Side-chain requirements of a minibinder directed at ribonuclease VapC

The target was ribonuclease VapC, the toxin component of a VapBC toxin–antitoxin system. Its site was a largely helical surface on which hydrophobic side chains lay among charged ones, many of them acidic.

Target sequence: MKYLLDTNICVYWRKGNDHIEQKILSGGIDNILVSFITASELYYGAYKSERVDENLAMIRNLIDHINVIESDDAISEAFGKLKASLEKAGMIIDDADLFIAACALVHGLTVVTNNTKHFKRIEDLKLDNWI

Starting sequence of the 82-residue minibinder: GYEPFVREFAKSFKKLIKKVRADKSLSDAEKRYRIFRGFFERSTQADYDLVQDLKAKGVSQEEIDRQAKEARKEMLAYYKAQ

The two are predicted to dock like this:
Amino acid sequence: MKYLLDTNICVYWRKGNDHIEQKILSGGIDNILVSFITASELYYGAYKSERVDENLAMIRNLIDHINVIESDDAISEAFGKLKASLEKAGMIIDDADLFIAACALVHGLTVVTNNTKHFKRIEDLKLDNWI
Amino acid sequence: GYEPFVREFAKSFKKLIKKVRADKSLSDAEKRYRIFRGFFERSTQADYDLVQDLKAKGVSQEEIDRQAKEARKEMLAYYKAQ
């Protein structure tokens, strides 16, 4: 099973959260991915932080090692379908979350987030919470 | 340049790999995770130390970025060869 981590999960992982480390241990480090959205948010967090150089080194070395899901035409189409469908149902979800969901649906990944309420509204999306 | 920082990374990481691989109490999955974690911690430290050294020497940010990127490439290649 392959896992797509959101930004908050990555932050907790960096801080040494025991539960997240146990989940990564049992699932296997090779099965851990992030989206281009999460990578972007991690870089944003580093550049706005008080310890820019330290956080950049950390993010760059993480991104170099793990797989990052980039956007493509399939993800773009999945995003558009998802957003249109949710709007018809009167449900508004942030575009960043919709892109993460689109990545996961296209690649058959389980989204790992501590905010499952946002993602539960998306049909067929596999969810887990490691907090 | 950056080569001394990569050498210190490699020395430290090689010691970690030997220790982890010799530990019979660890499963294969546990060994892989500890080697990954050890790489991540050590490569991050070497990257940061290199950047701070170059800044102290007055090196331009563009050249710092270029050297740090090359150092990361070498450290990652060393990790993947293990």

In the starting design, binder helix 2 supplied most of the interface, reaching from target W13 and L25 past M58 and N61 to D53, while binder helix 3 lay against target R60, D64 and H65. All structures, and every judgement of whether a change strengthened, weakened or preserved binding, were computed rather than measured. Each trial was made from, and compared with, the best design up to that point, called the working design.

1. Y33R replaced a helix 2 tyrosine that hydrogen-bonded to target W13 and rested against I24. In terms of predicted binding, the change made the binder far superior to the starting design. R33 formed salt bridges with target D18 and E21 and lay along Q22 and L25. Nearby, binder F36 exchanged its contact with target H65 for E21 and L25, and binder R37 gained a hydrogen bond to the backbone of target G16. A long, positive side chain probably suited this acidic patch better than an aromatic ring did. Y33R was carried forward.

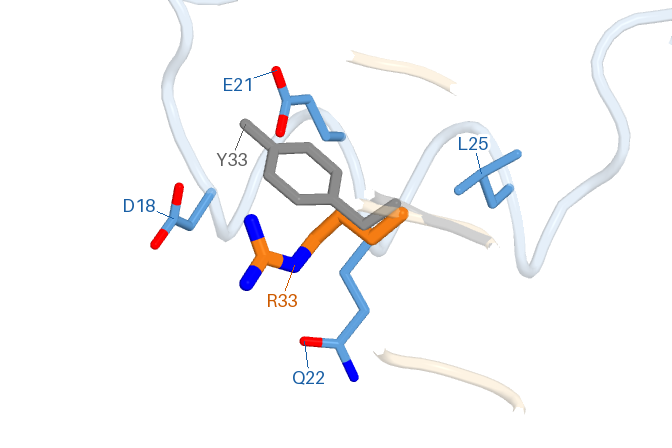
Y33R with target D18, E21, Q22 and L25, the old binder overlaid on the new pose; close-ups show the old side chain in gray, the new one in orange and target residues in blue. Dashes in these pictures mark polar contacts in a single prediction; some don't hold up in repeat predictions, and the text doesn't count them.

2. K11E reversed the charge of a helix 1 residue that had no stable contact with the target. The variant's computed affinity was essentially maintained, and the change was not kept. E11 did not engage the target either, so its charge was probably too remote to matter.

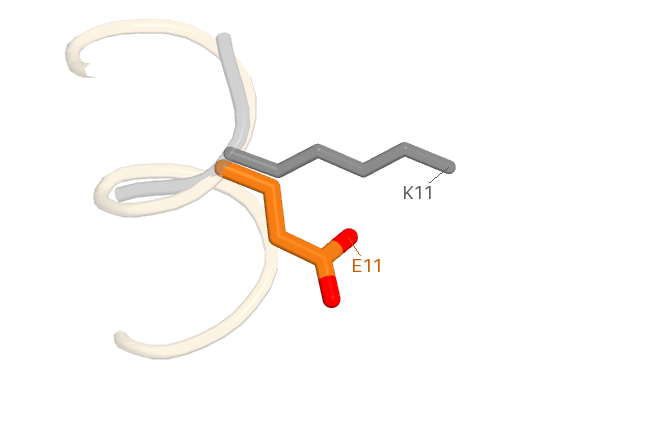
K11E, with no target residue near enough to be drawn.

3. R37W replaced a helix 2 arginine that formed salt bridges with target D18 and E21 and hydrogen-bonded to the G16 backbone. Under this change, predicted affinity moved sharply downward, and R37 was retained. The variant could not be placed reliably on the target, leaving its contacts unknown. Loss of the positive charge and the bulk of the indole ring were both plausible causes.

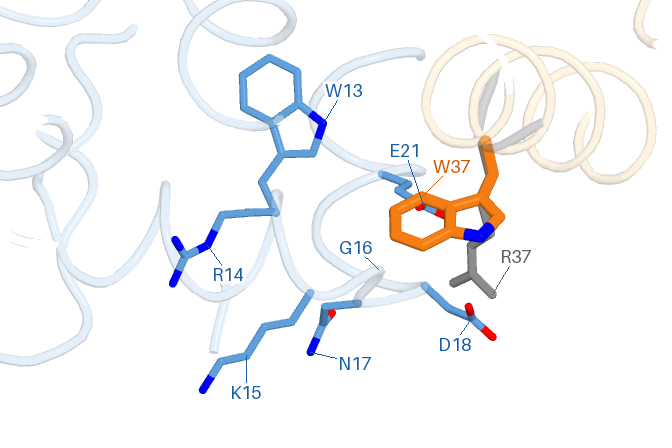
R37W superimposed on the earlier design's pose, with target W13, R14, K15, G16, N17, D18 and E21.

4. Y48N shortened a helix 2 residue whose ring lay against target D53 and E54. It rendered the binder much less potent in modelled binding and was discarded. N48 only grazed target D53, E54 and A57, while binder F40 lost target L62 and reached R14. Asparagine was probably too small to cover the surface that tyrosine had covered.

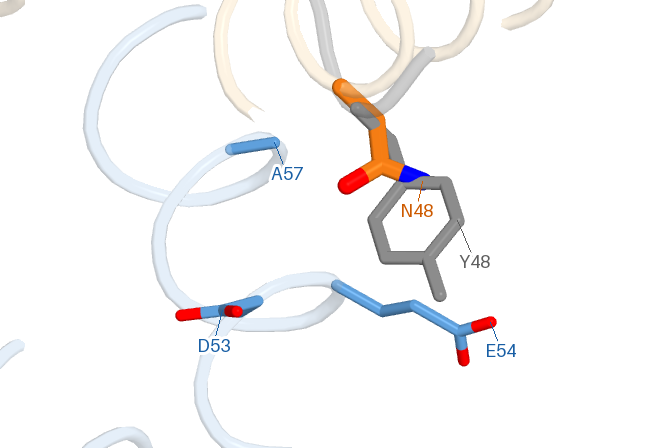
Y48N beside target D53, E54 and A57.

5. F39Q put an amide in place of a helix 2 phenylalanine that leaned on target H65. The variant showed a gain in predicted affinity. Q39 hydrogen-bonded to that histidine, and binder F36 regained contact with it. Binder R37 gave up target G16 and its salt bridge to D18, bonding instead to the backbone of W13 and R14. The benefit may have come from giving the histidine a polar partner, from these neighbouring adjustments, or from both. F39Q joined Y33R in the working design.

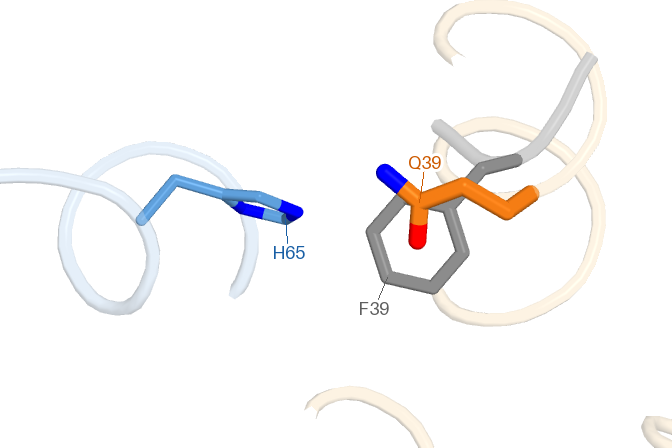
F39Q beside target H65.

6. R33Y+Q52H altered two helix 2 residues: R33, which was paired with target D18 and E21, and Q52, which hydrogen-bonded to target D53. As a binder, the variant was predicted to be inferior to the working design, and it was set aside. Y33 hydrogen-bonded to target W13 and E21 and touched I24, whereas H52 found no lasting partner. In view of trial 1, the lost salt bridges probably contributed, although the effect of Q52H was not isolated.

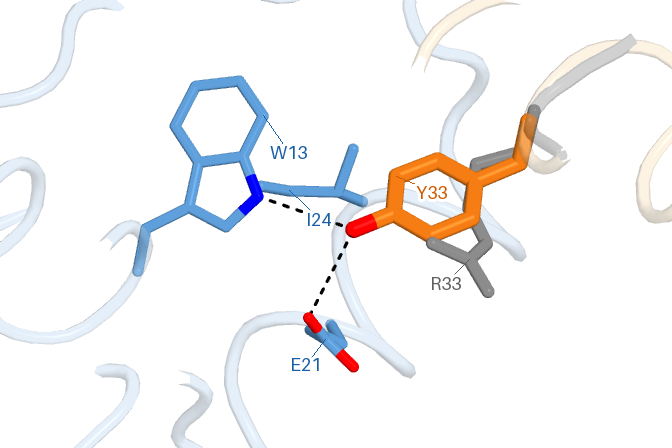
R33Y with target W13, E21 and I24, the old binder overlaid on the new pose.

7. A22S added a hydroxyl to a helix 1 residue that did not engage the target. Predicted affinity remained about the same, and the working design stood. S22 likewise made no persistent contact, which probably left the new group nothing to contribute to binding.

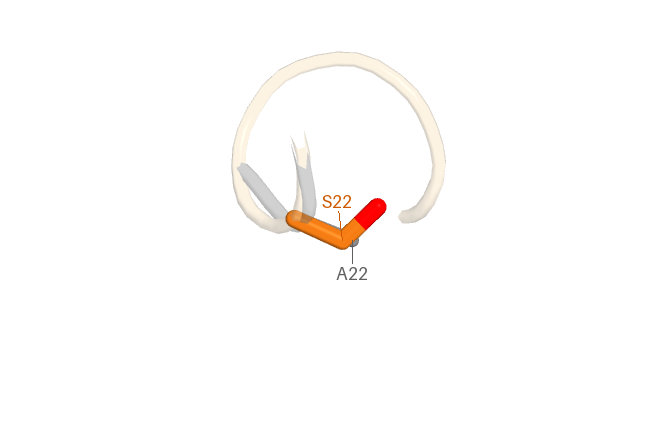
A22S, with no target residue within drawing distance.

8. K24P placed proline in a binder loop, where lysine had made no regular contact with the target. Under this change, computed affinity scarcely moved, and K24 was kept. P24 also stayed off the interface, and the loop apparently tolerated its more restricted backbone.

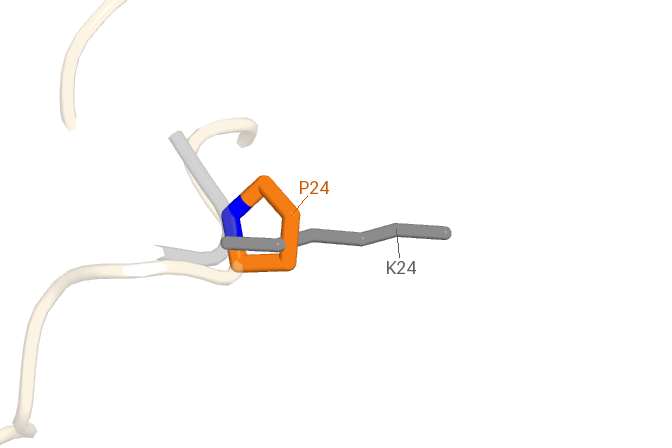
K24P, with no target residue close enough to show.

9. F13L exchanged one hydrophobic residue for a smaller one at a helix 1 position without stable target contacts. It left the binder neither more nor less potent in predicted binding and was not adopted. L13 remained uninvolved with the target. A hydrogen bond between binder D47 and target N61 disappeared, which suggested that this bond counted for little on its own.

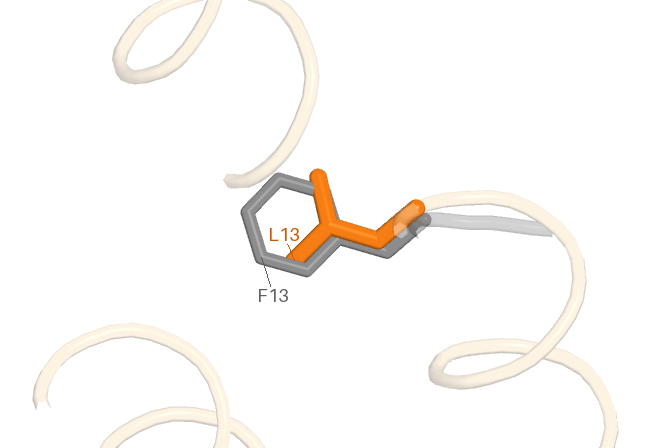
F13L, with no target residue lying near enough to appear.

10. E30K+Y48D changed two helix 2 residues, of which E30 only brushed target Q22 and Y48 rested on target D53 and E54. The variant showed a large loss of predicted affinity and was dropped. K30 held no contact, D48 hardly reached target D53, E54 and A57, and binder R37 lost its bonds to the target backbone. As in trial 4, removing the ring probably hurt, and an acid beside two target acids may have added repulsion. A contribution from E30K could not be excluded.

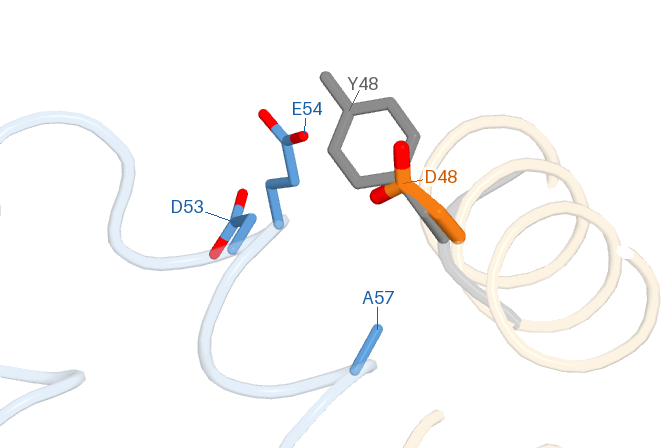
Y48D beside target D53, E54 and A57.

11. T44A trimmed a helix 2 threonine that touched target A57 and M58. In terms of expected binding, the variant was on par with the working design, which stayed as it was. A44 kept the contact with target M58 but not with A57, implying that the hydroxyl and methyl groups of threonine were dispensable here.

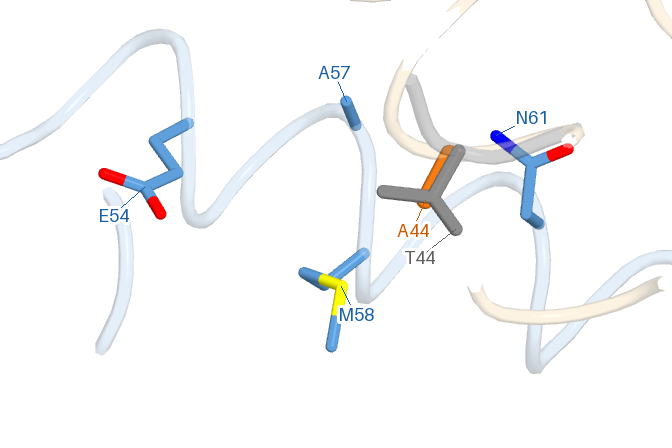
T44A among target E54, A57, M58 and N61.

12. R33Q+R37S neutralised two helix 2 arginines. R33 had formed salt bridges with target D18 and E21, and R37 had engaged target E21 and the backbone of W13 and R14. The variant's predicted affinity decreased greatly, so both arginines stayed. No dependable bound arrangement emerged from which to read new contacts. Leaving the acidic patch without its positive partners was a likely cause, though the cost could not be divided between the changes.

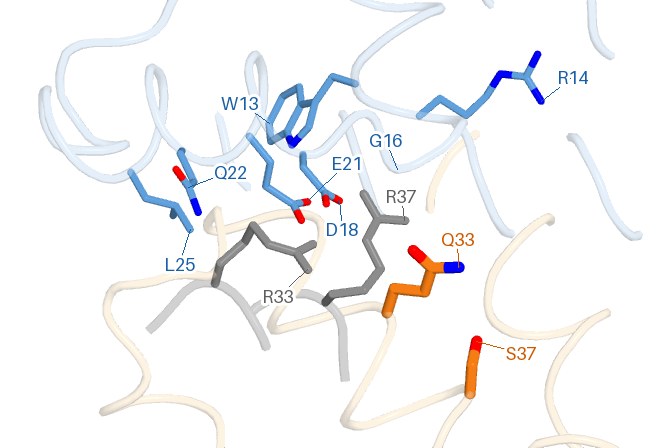
R33Q+R37S superimposed on the earlier design's pose, with target W13, R14, G16, D18, E21, Q22 and L25.

13. R37W was tried in the design now carrying Q39, where R37 bonded to the backbone of target W13 and R14 and paired with E21. Under this change, modelled affinity moved steeply downward, and the variant was rejected. W37 lay against target W13 and E21 but made none of those polar interactions, and binder R33 and F36 lost some of their packing. Aromatic contact apparently could not replace the charge and hydrogen bonds of arginine.

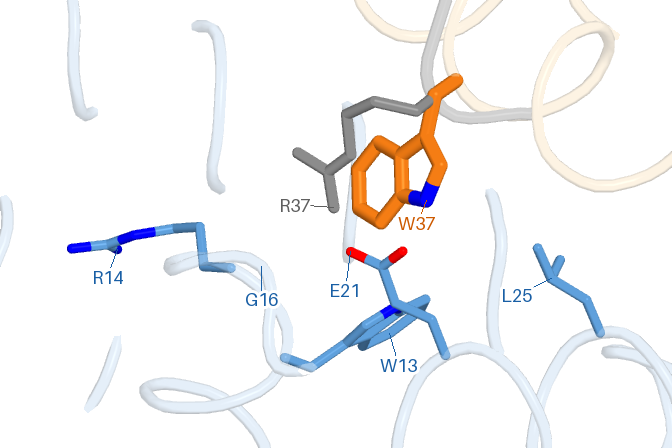
R37W among target W13, R14, G16, E21 and L25.

14. R37H put a smaller ring in place of the same arginine, the partner of target E21 and the W13 and R14 backbone. It rendered the binder less potent in predicted binding and was not kept. H37 merely touched target E21. Being shorter and mostly uncharged at neutral pH, histidine could presumably neither reach the backbone nor sustain the salt bridge. Its lesser bulk may explain why it cost less than tryptophan.

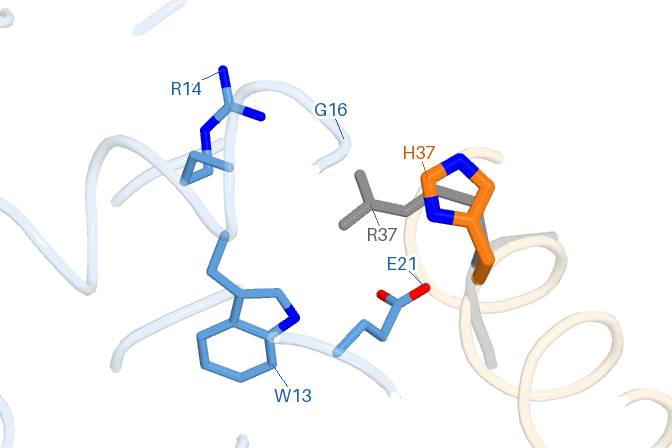
R37H among target W13, R14, G16 and E21.

15. L76F enlarged a helix 3 leucine that sat against target D64 and H65. The result was a loss of predicted affinity, and leucine was retained. F76 touched only target H65, and binder D47 lost its hydrogen bond to target N61. Since that bond had gone without penalty in trial 9, a poorer fit of the rigid ring seemed the likelier explanation.

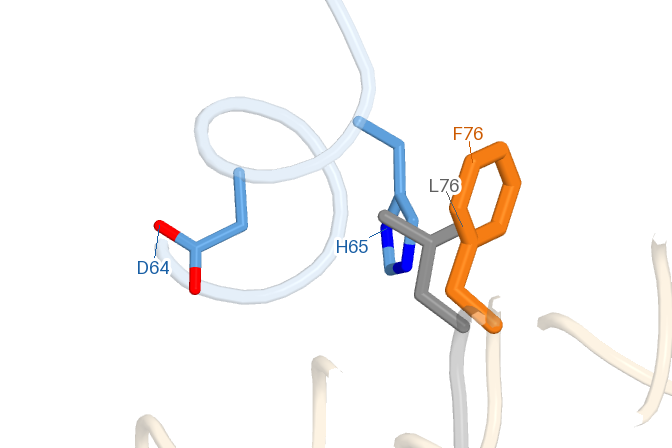
L76F beside target D64 and H65.

16. F40Y+K80R changed a helix 2 phenylalanine nestled against target M58, N61 and L62, and a helix 3 lysine with no lasting target contact. Together, the changes were predicted to make the binder superior to the working design. Y40 preserved the ring's contacts and added a hydrogen bond to the backbone of target M58, while R80 bonded to the backbone of target H65. Either new bond could have helped, and neither change was tried alone. Both were carried forward.

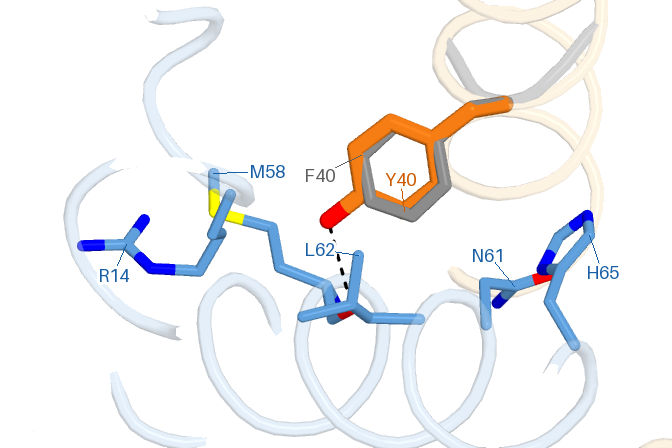
F40Y among target R14, M58, N61, L62 and H65.

17. Q39E converted the helix 2 amide that hydrogen-bonded to target H65 into an acid of similar size. The variant's computed affinity decreased sharply, and Q39 stayed. Its position on the target was too uncertain for contacts to explain the result. Glutamate lacks the amide's hydrogen-bond donor, and its charge may also have been unwelcome on an already acidic surface.

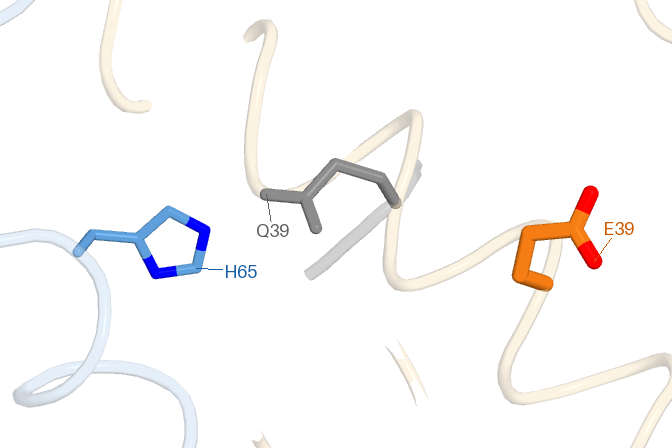
Q39E superimposed on the earlier design's pose, with target H65.

18. Y48W enlarged the helix 2 ring that covered target D53 and E54. Under this change, predicted affinity moved downward, and tyrosine was kept. W48 met the same target residues, but binder Q52 lost its hydrogen bond to target D53. The larger ring may have disturbed its neighbour, suggesting that the position depended on shape as well as aromatic surface.

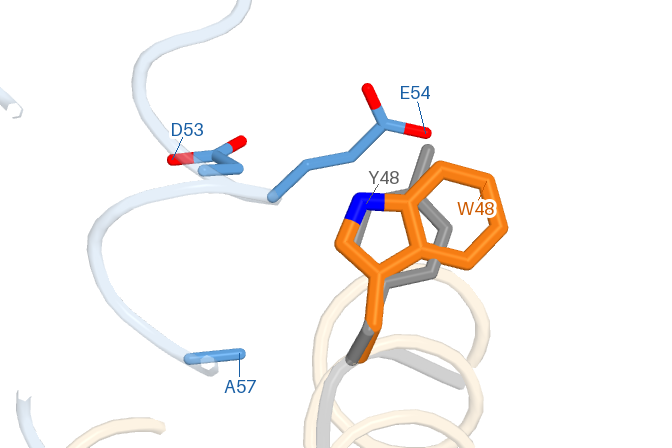
Y48W beside target D53, E54 and A57.

19. R37W+D47T replaced the helix 2 arginine that held target W13, R14 and E21, along with an aspartate on the same helix that touched target A57 and hydrogen-bonded to N61. The pair rendered the binder far less potent in modelled binding and was discarded. W37 touched only target W13, T47 had no stable partner, and binder F36 lost target E21 and L25. Trials 3 and 13 suggested that R37W could account for the decline, leaving the effect of D47T unresolved.

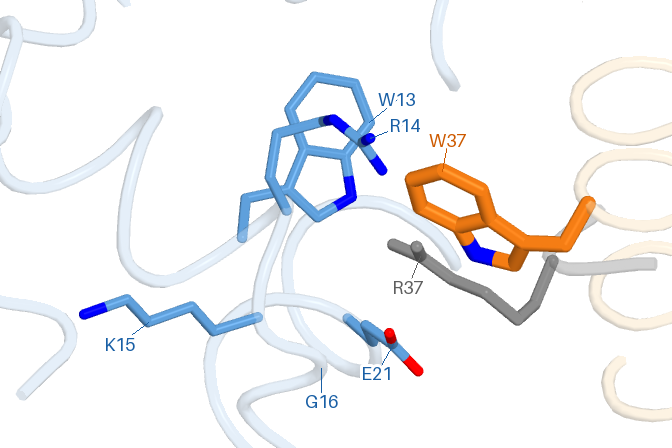
R37W among target W13, R14, K15, G16 and E21.

The best design overall came from trial 16. It carried Y33R+F39Q+F40Y+K80R, had a confidently modelled interface, and was predicted to bind far better than the starting design.

Final sequence: GYEPFVREFAKSFKKLIKKVRADKSLSDAEKRRRIFRGQYERSTQADYDLVQDLKAKGVSQEEIDRQAKEARKEMLAYYRAQ

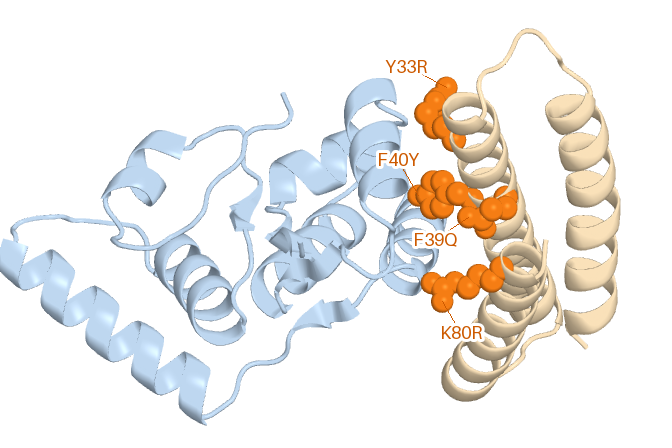
The whole final complex, with the target in pale blue, the binder in pale orange and the side chains that differ from the start as orange spheres.

Taken together, the predictions favored a binder whose helix 2 brought positive charge to the acidic patch at target D18 and E21. Arginine was preferred at binder position 33, where it paired with both acids, and at position 37, where it combined a salt bridge with bonds to the target backbone. Position 39 did best with a neutral amide facing target H65, and position 48 with tyrosine over target D53 and E54. Between the acidic patches, binder F36 and Y40 covered hydrophobic target residues including W13, L25, M58 and L62, although F36 was never varied. On helix 3, leucine was preferred to phenylalanine at position 76. Binder Y40 and R80, each bonded to the target backbone, were favored as a pair.

The predictions argued against replacing the arginine at binder position 33 or 37, placing an acid at 39 or a short polar residue at 48, and adding bulk at 48 or 76. Alanine was tolerated at position 44, and the changes tried away from the interface, at positions 11, 13, 22 and 24, offered no expected advantage.